Mutating a nanobody against a Pseudomonas aeruginosa ACT domain

The target is an ACT domain-containing protein from Pseudomonas aeruginosa, and the binder is a 125-residue nanobody. All structures and binding outcomes here come from computer prediction, not measurement.

Target sequence: CRASAWSPSTAARPWGRSSSIIVSMRNKPGALHELLVPFHNNGIDLTRIETRPSRSGKWTYVFFIDFVGHHKEPLIKDVLEKIGQEAVALKVLGSYPKAVL

Starting nanobody: EVQLQASGGGFVQPGGSLRLSCAASGYTEEPLYMGWFRQAPGKEREFVSAIRLIGGSDTYYADSVKGRFTISRDNSKNTVYLQMNSLRAEDTATYYCAPVSKREILSGSYDYDYWGQGTQVTVSS

The predicted pose of the binder on its target:
């Protein structure tokens, strides 16, 4: 008896989704390390990290981070929750198709 | 530029009440939490209370103020309030508000370079 088989599912796309966030961290030694650890521990590739000095410079450093993954993926949600425990502010700007060519 | 304005302080008799307000502006992104701190003359600044601004309504209180102080926010404004009831002489201090992280709330470690203007609360004895 021949088992009904699914057609081969669409393989993982050769390109994925990327996401952008804005994170405000306390302006202190080790803030960048604390921000990056969850990405490293979960194997999430960072594609951009940009900082802008706060106009006051006294409260926070603001990071603009792009990374591989969609912000609604369970792994990404876990990472963002961990970042949110350390952050003063966190905003997900969105997810977009990653350019591959 | 970030600006923090604490107001509503004054003189009050023991057992009395005051309501403090914290207006904040100039943030690139709204903070996840806002906190109240106080500093009496000759003492270190200490945590009083904090409230979650985004994605929830969690509140936190120092043990010394639980049951007497209530933190709240105005949903339509970027303003946080501290209702202080049953005031005691020990509550006399300058009160400050500041954005905080959850880690700072839980650890109690607050070493900031800038706090803005505070508001004086004096409980007469």
């Amino acid at each position: 008896c021949r088992a009904s088989a699914w057609s081969p599912s669409t393989a993982a796309r050769p390109w994925g989704r990327s996401s952008s966030i804005i994170v405000s961290m306390r302006n202190k030694p080790g803030a960048l390390h604390e921000l990056l650890v969850p990405f490293h521990n979960n194997g999430i590739d960072l594609t951009r990290i940009e900082t802008r000095p706060s106009r006051s410079g006294k409260w926070t450093y603001v990071f603009f981070i792009d990374f591989v993954g969609h912000h609604k993926e369970p792994l990404i949600k876990d990472v963002l929750e961990k970042i949110g425990q350390e952050a003063v502010a966190l905003k997900v700007l969105g997810s977009y198709p990653k350019a591959v060519l | 530029e970030v600006q923090l304005q604490a107001s509503g302080g004054g003189f009050v008799q023991p057992g009395g009440s005051l309501r403090l307000s914290c207006a904040a502006s100039g943030y690139t992104e709204e903070p996840l939490y806002m906190g109240w701190f106080r500093q009496a003359p000759g003492k270190e600044r200490e945590f009083v209370s904090a409230i979650r601004l985004i994605g929830g309504s969690d509140t936190y209180y120092a043990d010394s103020v639980k049951g007497r102080f209530t933190i709240s926010r105005d949903n339509s404004k970027n303003t946080v309030y501290l209702q202080m009831n049953s005031l005691r002489a020990e509550d006399t201090a300058t009160y400050y508000c500041a954005p905080v992280s959850k880690r700072e709330i839980l650890s109690g470690s607050y070493d900031y370079d800038y706090w803005g203007q505070g508001t004086q609360v004096t409980v007469s004895s």

Residues are numbered sequentially along each chain, without an antibody numbering scheme. The starting design sits on the target through two loops. In CDR1, E29 rests against target I22 and forms a salt bridge with K91, while L32 touches target G84 and A89 and makes a backbone hydrogen bond with strand residue V88. In CDR3, S101 to R103 lie along the target's helical Q85 and E86; P99, E104 and Y112 surround target R26; and Y114 meets target K58 and W59. Each candidate is built from and compared with the baseline, the best design so far.

1. P31 in CDR1 grazes target V88 and A89, while S101 and K102 in CDR3 lie against target E86 and Q85. If P31L, S101R and K102I were made, would you expect a stronger or weaker binder? Result: Much weaker, by prediction, with no reliable docking. Losing a rigid proline or crowding the target helix could be responsible, but the mutations cannot be separated.

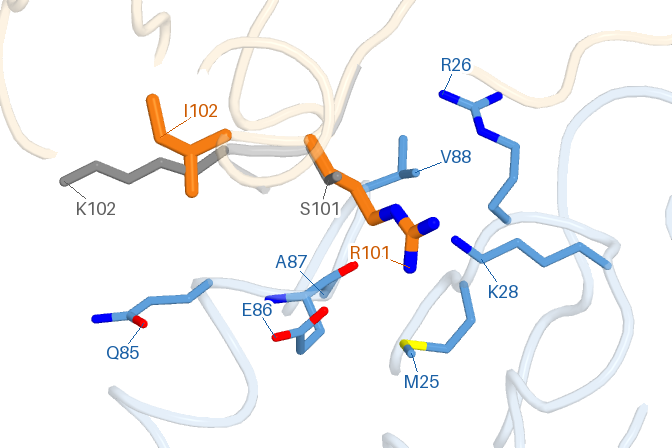
S101R and K102I overlaid on the baseline pose near target Q85 and E86, with old side chains gray, new ones orange and target residues blue. The close-ups each come from a single predicted structure, whose polar contacts are dashed; only those that persist from model to model count as bonds in the text.

2. Y33 in CDR1 brushes target V88, and P99 in CDR3 touches V88 while its backbone hydrogen-bonds to target R26. Is the Y33R, P99I variant a weaker or stronger partner? Result: Far weaker, the prediction suggests, and its position on the target is uncertain. Proline may shape the start of CDR3, and a charge may be unwelcome beside the nonpolar V88.

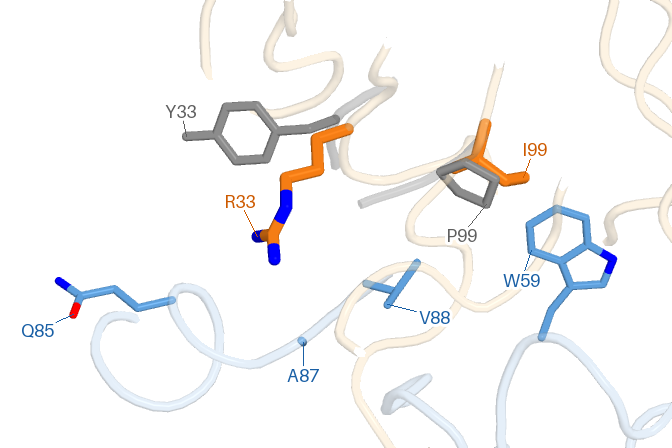
Y33R and P99I overlaid on the baseline pose near target A87 and V88.

3. P99 contacts target R26 and V88, and K102 leans on target Q85. Is there any binding benefit from P99Q with K102F? Result: None; the pair is a large predicted liability, and no convincing complex emerges. A second loss involving P99 casts suspicion on replacing it, though K102F may also contribute.

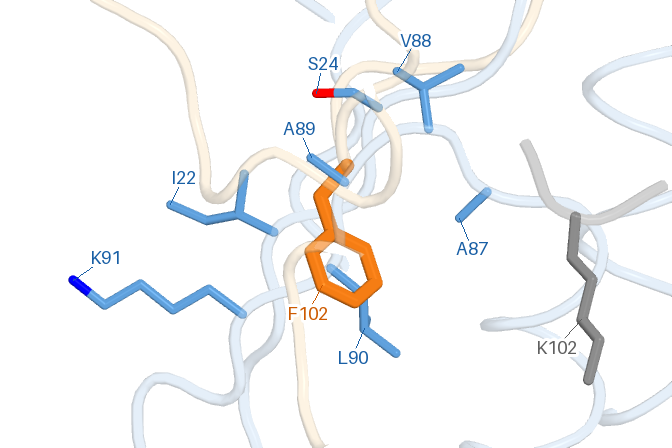
K102F overlaid on the baseline pose, with target V88, A89 and L90 among the residues drawn.

4. In CDR3, R103 makes a backbone hydrogen bond with target Q85 and a salt bridge with E86, while Y112 lies against target R26 and hydrogen-bonds to it. With R103S and Y112V, would you call the binder stronger or weaker? Result: Stronger, as modelled. S103 keeps the backbone bond and adds hydrogen bonds to target E86 and the Q85 backbone, while V112 only skims R26. Binder E30 gains a backbone bond with target L90, so a resettling of CDR1 may be part of the gain. Both mutations enter the baseline.

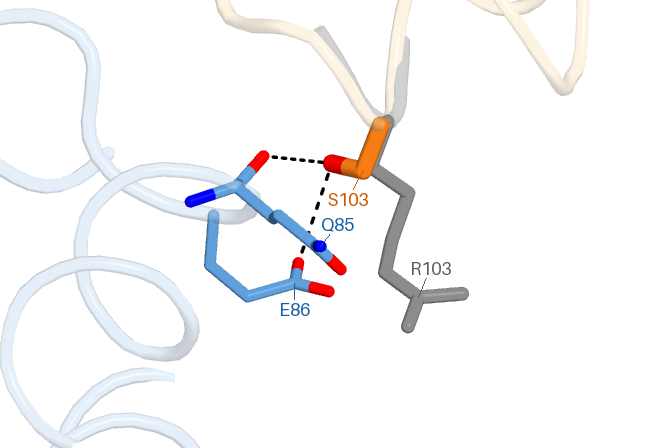
R103S beside target Q85 and E86.

5. S103 now hydrogen-bonds to target Q85 and E86. Does reversing that mutation alone, S103R, give a weaker or stronger partner? Result: Apparently neither; predicted binding is comparable. Arginine recovers the E86 salt bridge, and both residues make the Q85 backbone bond, which may matter more than the side chain. This points toward Y112V as the source of the previous gain. S103 stays.

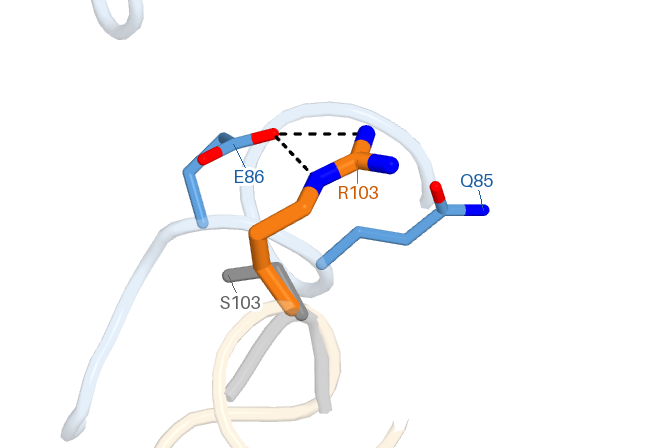
S103R beside target Q85 and E86.

6. In CDR1, Y27 has no lasting target contact, E30 bonds to the backbone of target L90, and L32 bonds to V88 while nestling among G84, A87, A89 and L90. Do Y27N, E30T and L32E bring any binding benefit? Result: No, they are a severe predicted liability, leaving no dependable placement. Putting a carboxylate into leucine's nonpolar patch is a plausible cause, although it is not tested alone.

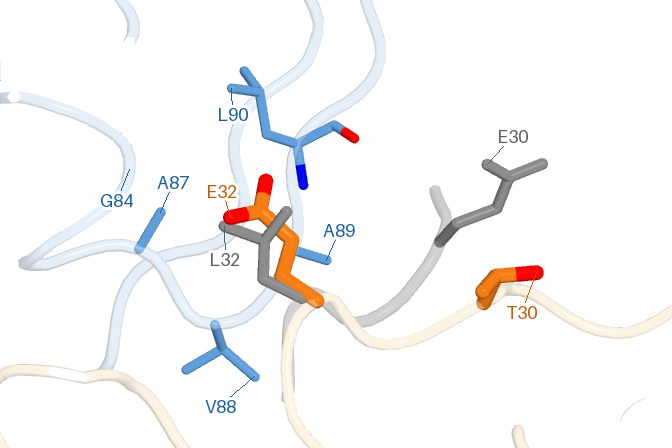
L32E and E30T overlaid on the baseline pose near target G84, V88, A89 and L90.

7. Y27 makes no steady contact, L32 occupies the patch around target G84 and A89, and V112 skims target R26. If Y27H, L32Y and V112P were made, would you expect stronger or weaker binding? Result: Weaker, in the prediction. Y32 reaches target E81 and G84 but lacks the V88 backbone bond, and binder S103 loses its backbone bond with Q85. H27 finds no regular partner, and P112 only grazes target W59. Tyrosine may be too bulky for leucine's place, though the proline could also distort CDR3.

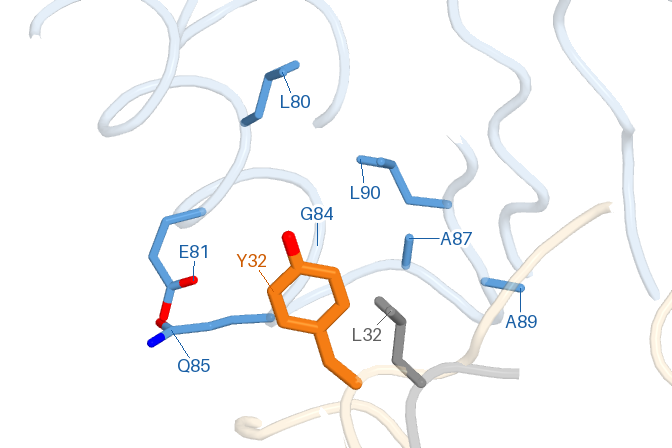
L32Y near target E81, G84 and A89.

8. The P99 backbone bonds to target R26, which V112 touches lightly. Is the P99G, V112S variant a weaker or stronger partner? Result: Much weaker, it appears, with no trustworthy binding position predicted. Isoleucine, glutamine and glycine at 99 have now all accompanied large losses. That fits a need for proline's rigidity, although each came with another mutation.

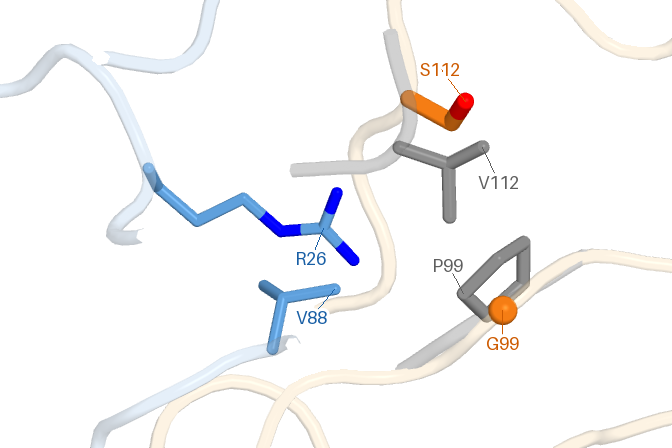
P99G and V112S overlaid on the baseline pose near target R26 and V88.

9. T28 in CDR1 makes only glancing contact with target K91. Is there any binding benefit from T28D? Result: No predicted benefit, and no harm. D28 forms a salt bridge with R55 in a target loop, but such pairs often gain little when water competes for both charges. The baseline keeps T28.

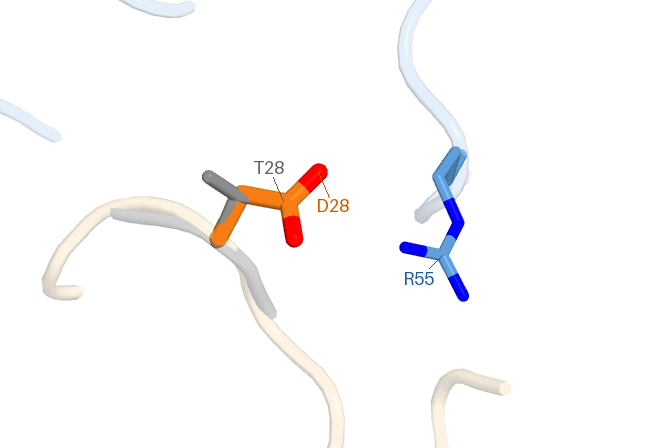
T28D beside target R55.

10. In the baseline, E29 of CDR1 lies on target strand residues I22, S24 and A89 and hydrogen-bonds to S24. With E29L, would you call the binder stronger or weaker? Result: Stronger, by prediction. L29 settles against target I22, V23, A89 and K91. This largely nonpolar surface probably suits leucine better than a charged group, enough to offset losing the bond between binder E30 and target L90. E29L joins the baseline.

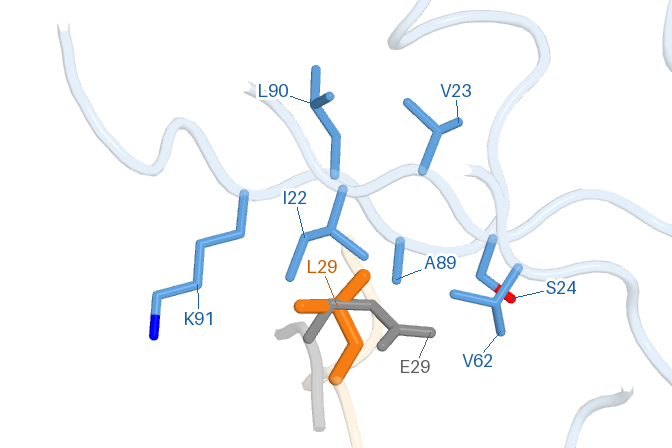
E29L among target I22, V23, A89 and K91.

11. In CDR3, E104 forms a salt bridge with target R26, and D113 hydrogen-bonds to target T60. Is the E104F, D113Q variant a weaker or stronger partner? Result: Weaker, as modelled. F104 holds no steady contact, and Q113 just reaches target N27. Binder framework residues V2 and L4 meet target W59, but L32 comes away from G84 and A89. Losing the charge partner for R26 is a likely cause, though not an isolated one.

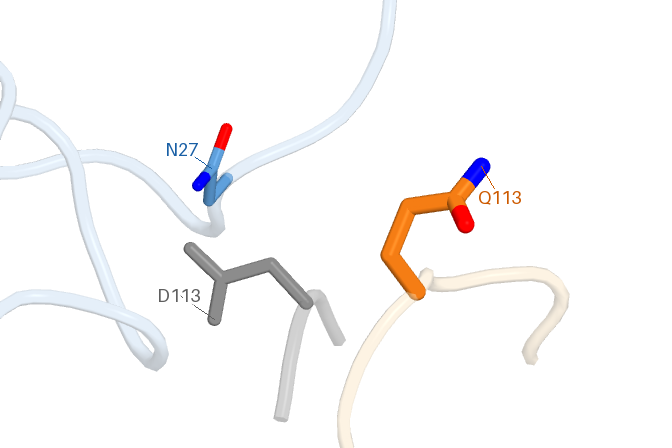
D113Q near target N27, with the old binder overlaid on the new pose.

12. L32 touches target G84 and A89 and bonds to the V88 backbone, while V100 in CDR3 brushes target R26 and V88. Do L32V and V100Y offer any binding benefit? Result: None; the predicted loss is large, and the nanobody has no clear docking position. Valine may be too short at 32, or tyrosine too large at 100.

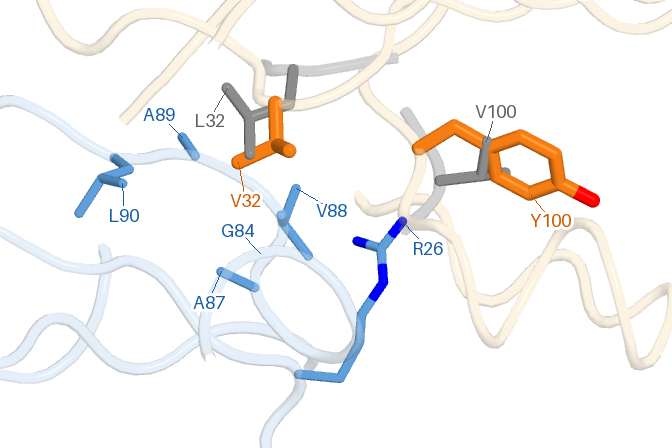
L32V and V100Y near target R26, G84, V88 and A89.

13. In CDR3, D111 touches target R26 and forms a salt bridge with K28, and D113 bonds to target T60. If D111Y and D113N were made, would you expect a stronger or weaker binder? Result: Neither; the prediction is comparable to before. Y111 lies against target R26 and K28, and N113 against W59. The new packing may compensate for the lost polar bonds, so neither aspartate looks essential. The baseline is unchanged.

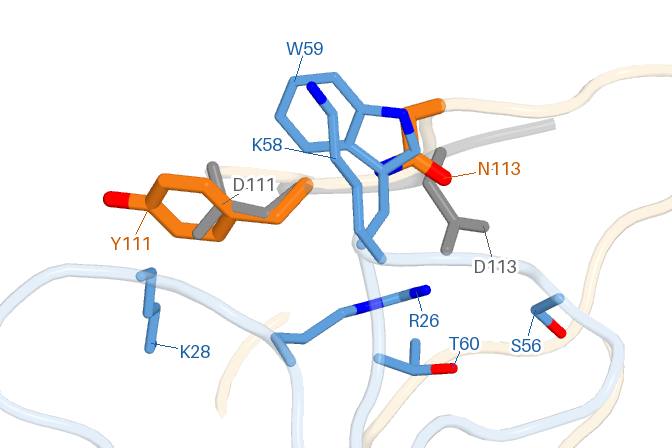
D111Y and D113N near target R26, K28, W59 and T60.

14. G26 in CDR1 has no regular target contact, V112 skims target R26, and D113 bonds to target T60. Is the G26Q, V112Y, D113M variant a weaker or stronger partner? Result: Stronger, the prediction suggests. Y112 spreads across target R26, K28 and P29, M113 lies against R26, and Q26 has no steady partner. Binder E104 and Y114 gain packing on target R26 and W59 respectively, while D111 loses its K28 salt bridge. Covering the long arginine side chain may help, but no single mutation can take the credit. Since removing Y112 accompanied an earlier gain, its value probably depends on its neighbours. All three mutations enter the baseline.

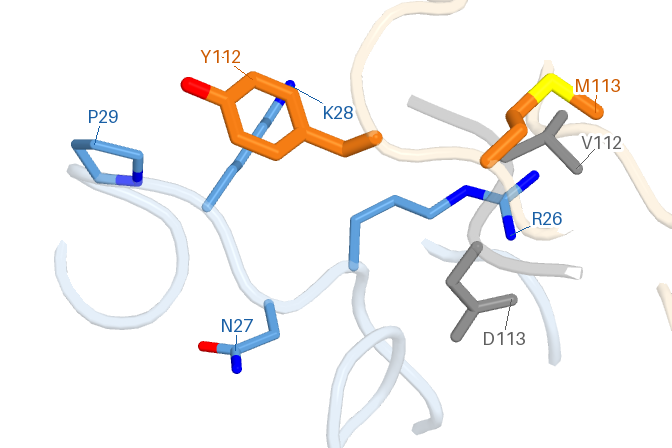
V112Y and D113M near target R26, K28 and P29, with the old binder overlaid on the new pose.

15. L29 rests on target I22, A89 and K91. Is there any binding benefit from L29D? Result: None; it is a predicted liability. D29 makes only faint contact with target S24 and A89, and a new salt bridge between binder E30 and target K91 does not make up the difference. The short, charged side chain probably leaves the nonpolar patch poorly covered.

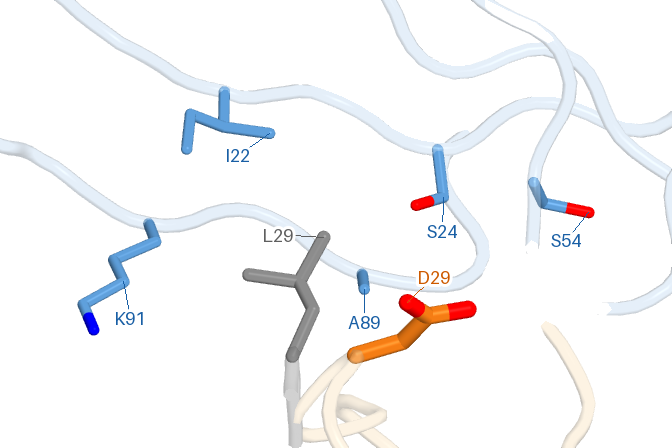
L29D near target I22, S24, A89 and K91.

16. L29 covers target I22, A89 and K91, and M113 lies against target R26. With L29E and M113D, would you call the binder stronger or weaker? Result: Much weaker, as modelled. E29 hydrogen-bonds to target S24 but lacks leucine's packing, D113 only grazes target K58 and W59, and binder Y112 loses touch with target P29. Binder E30 again pairs with target K91. The loss fits the preference for leucine at 29, and its size suggests that M113 contributes too.

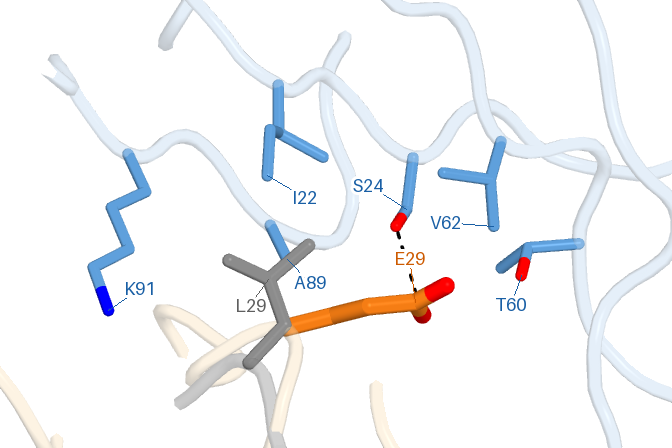
L29E near target I22, S24, A89 and K91.

The best design overall is candidate 14, which differs from the start by G26Q, E29L, R103S and D113M. It is predicted to bind far better than the starting nanobody, with moderate confidence in the modelled interface.

Final nanobody: EVQLQASGGGFVQPGGSLRLSCAASQYTLEPLYMGWFRQAPGKEREFVSAIRLIGGSDTYYADSVKGRFTISRDNSKNTVYLQMNSLRAEDTATYYCAPVSKSEILSGSYDYMYWGQGTQVTVSS

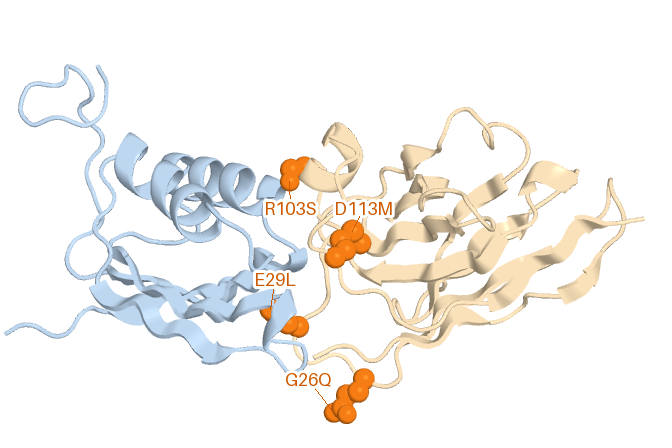
The whole final complex, with the target pale blue, the binder pale orange and side chains that differ from the start as orange spheres.

What does this target want from a binder? In CDR1, the predictions favor leucine at 29, covering target I22, A89 and K91, and this is the clearest single-mutation lesson. They also favor keeping L32 against target G84 and A89, with its backbone bonded to V88. In CDR3, they favor surrounding target R26 with the P99 backbone, an acidic E104, and the bulky Y112 and M113. Position 103 can be serine or arginine, both of which keep the backbone bond to target Q85.

The predictions disfavor acidic residues at 29. They also argue against replacing L32, P99, K102 or E104, although those positions changed only in combination with others. An extra salt bridge at the edge, as with T28D, brings no predicted gain.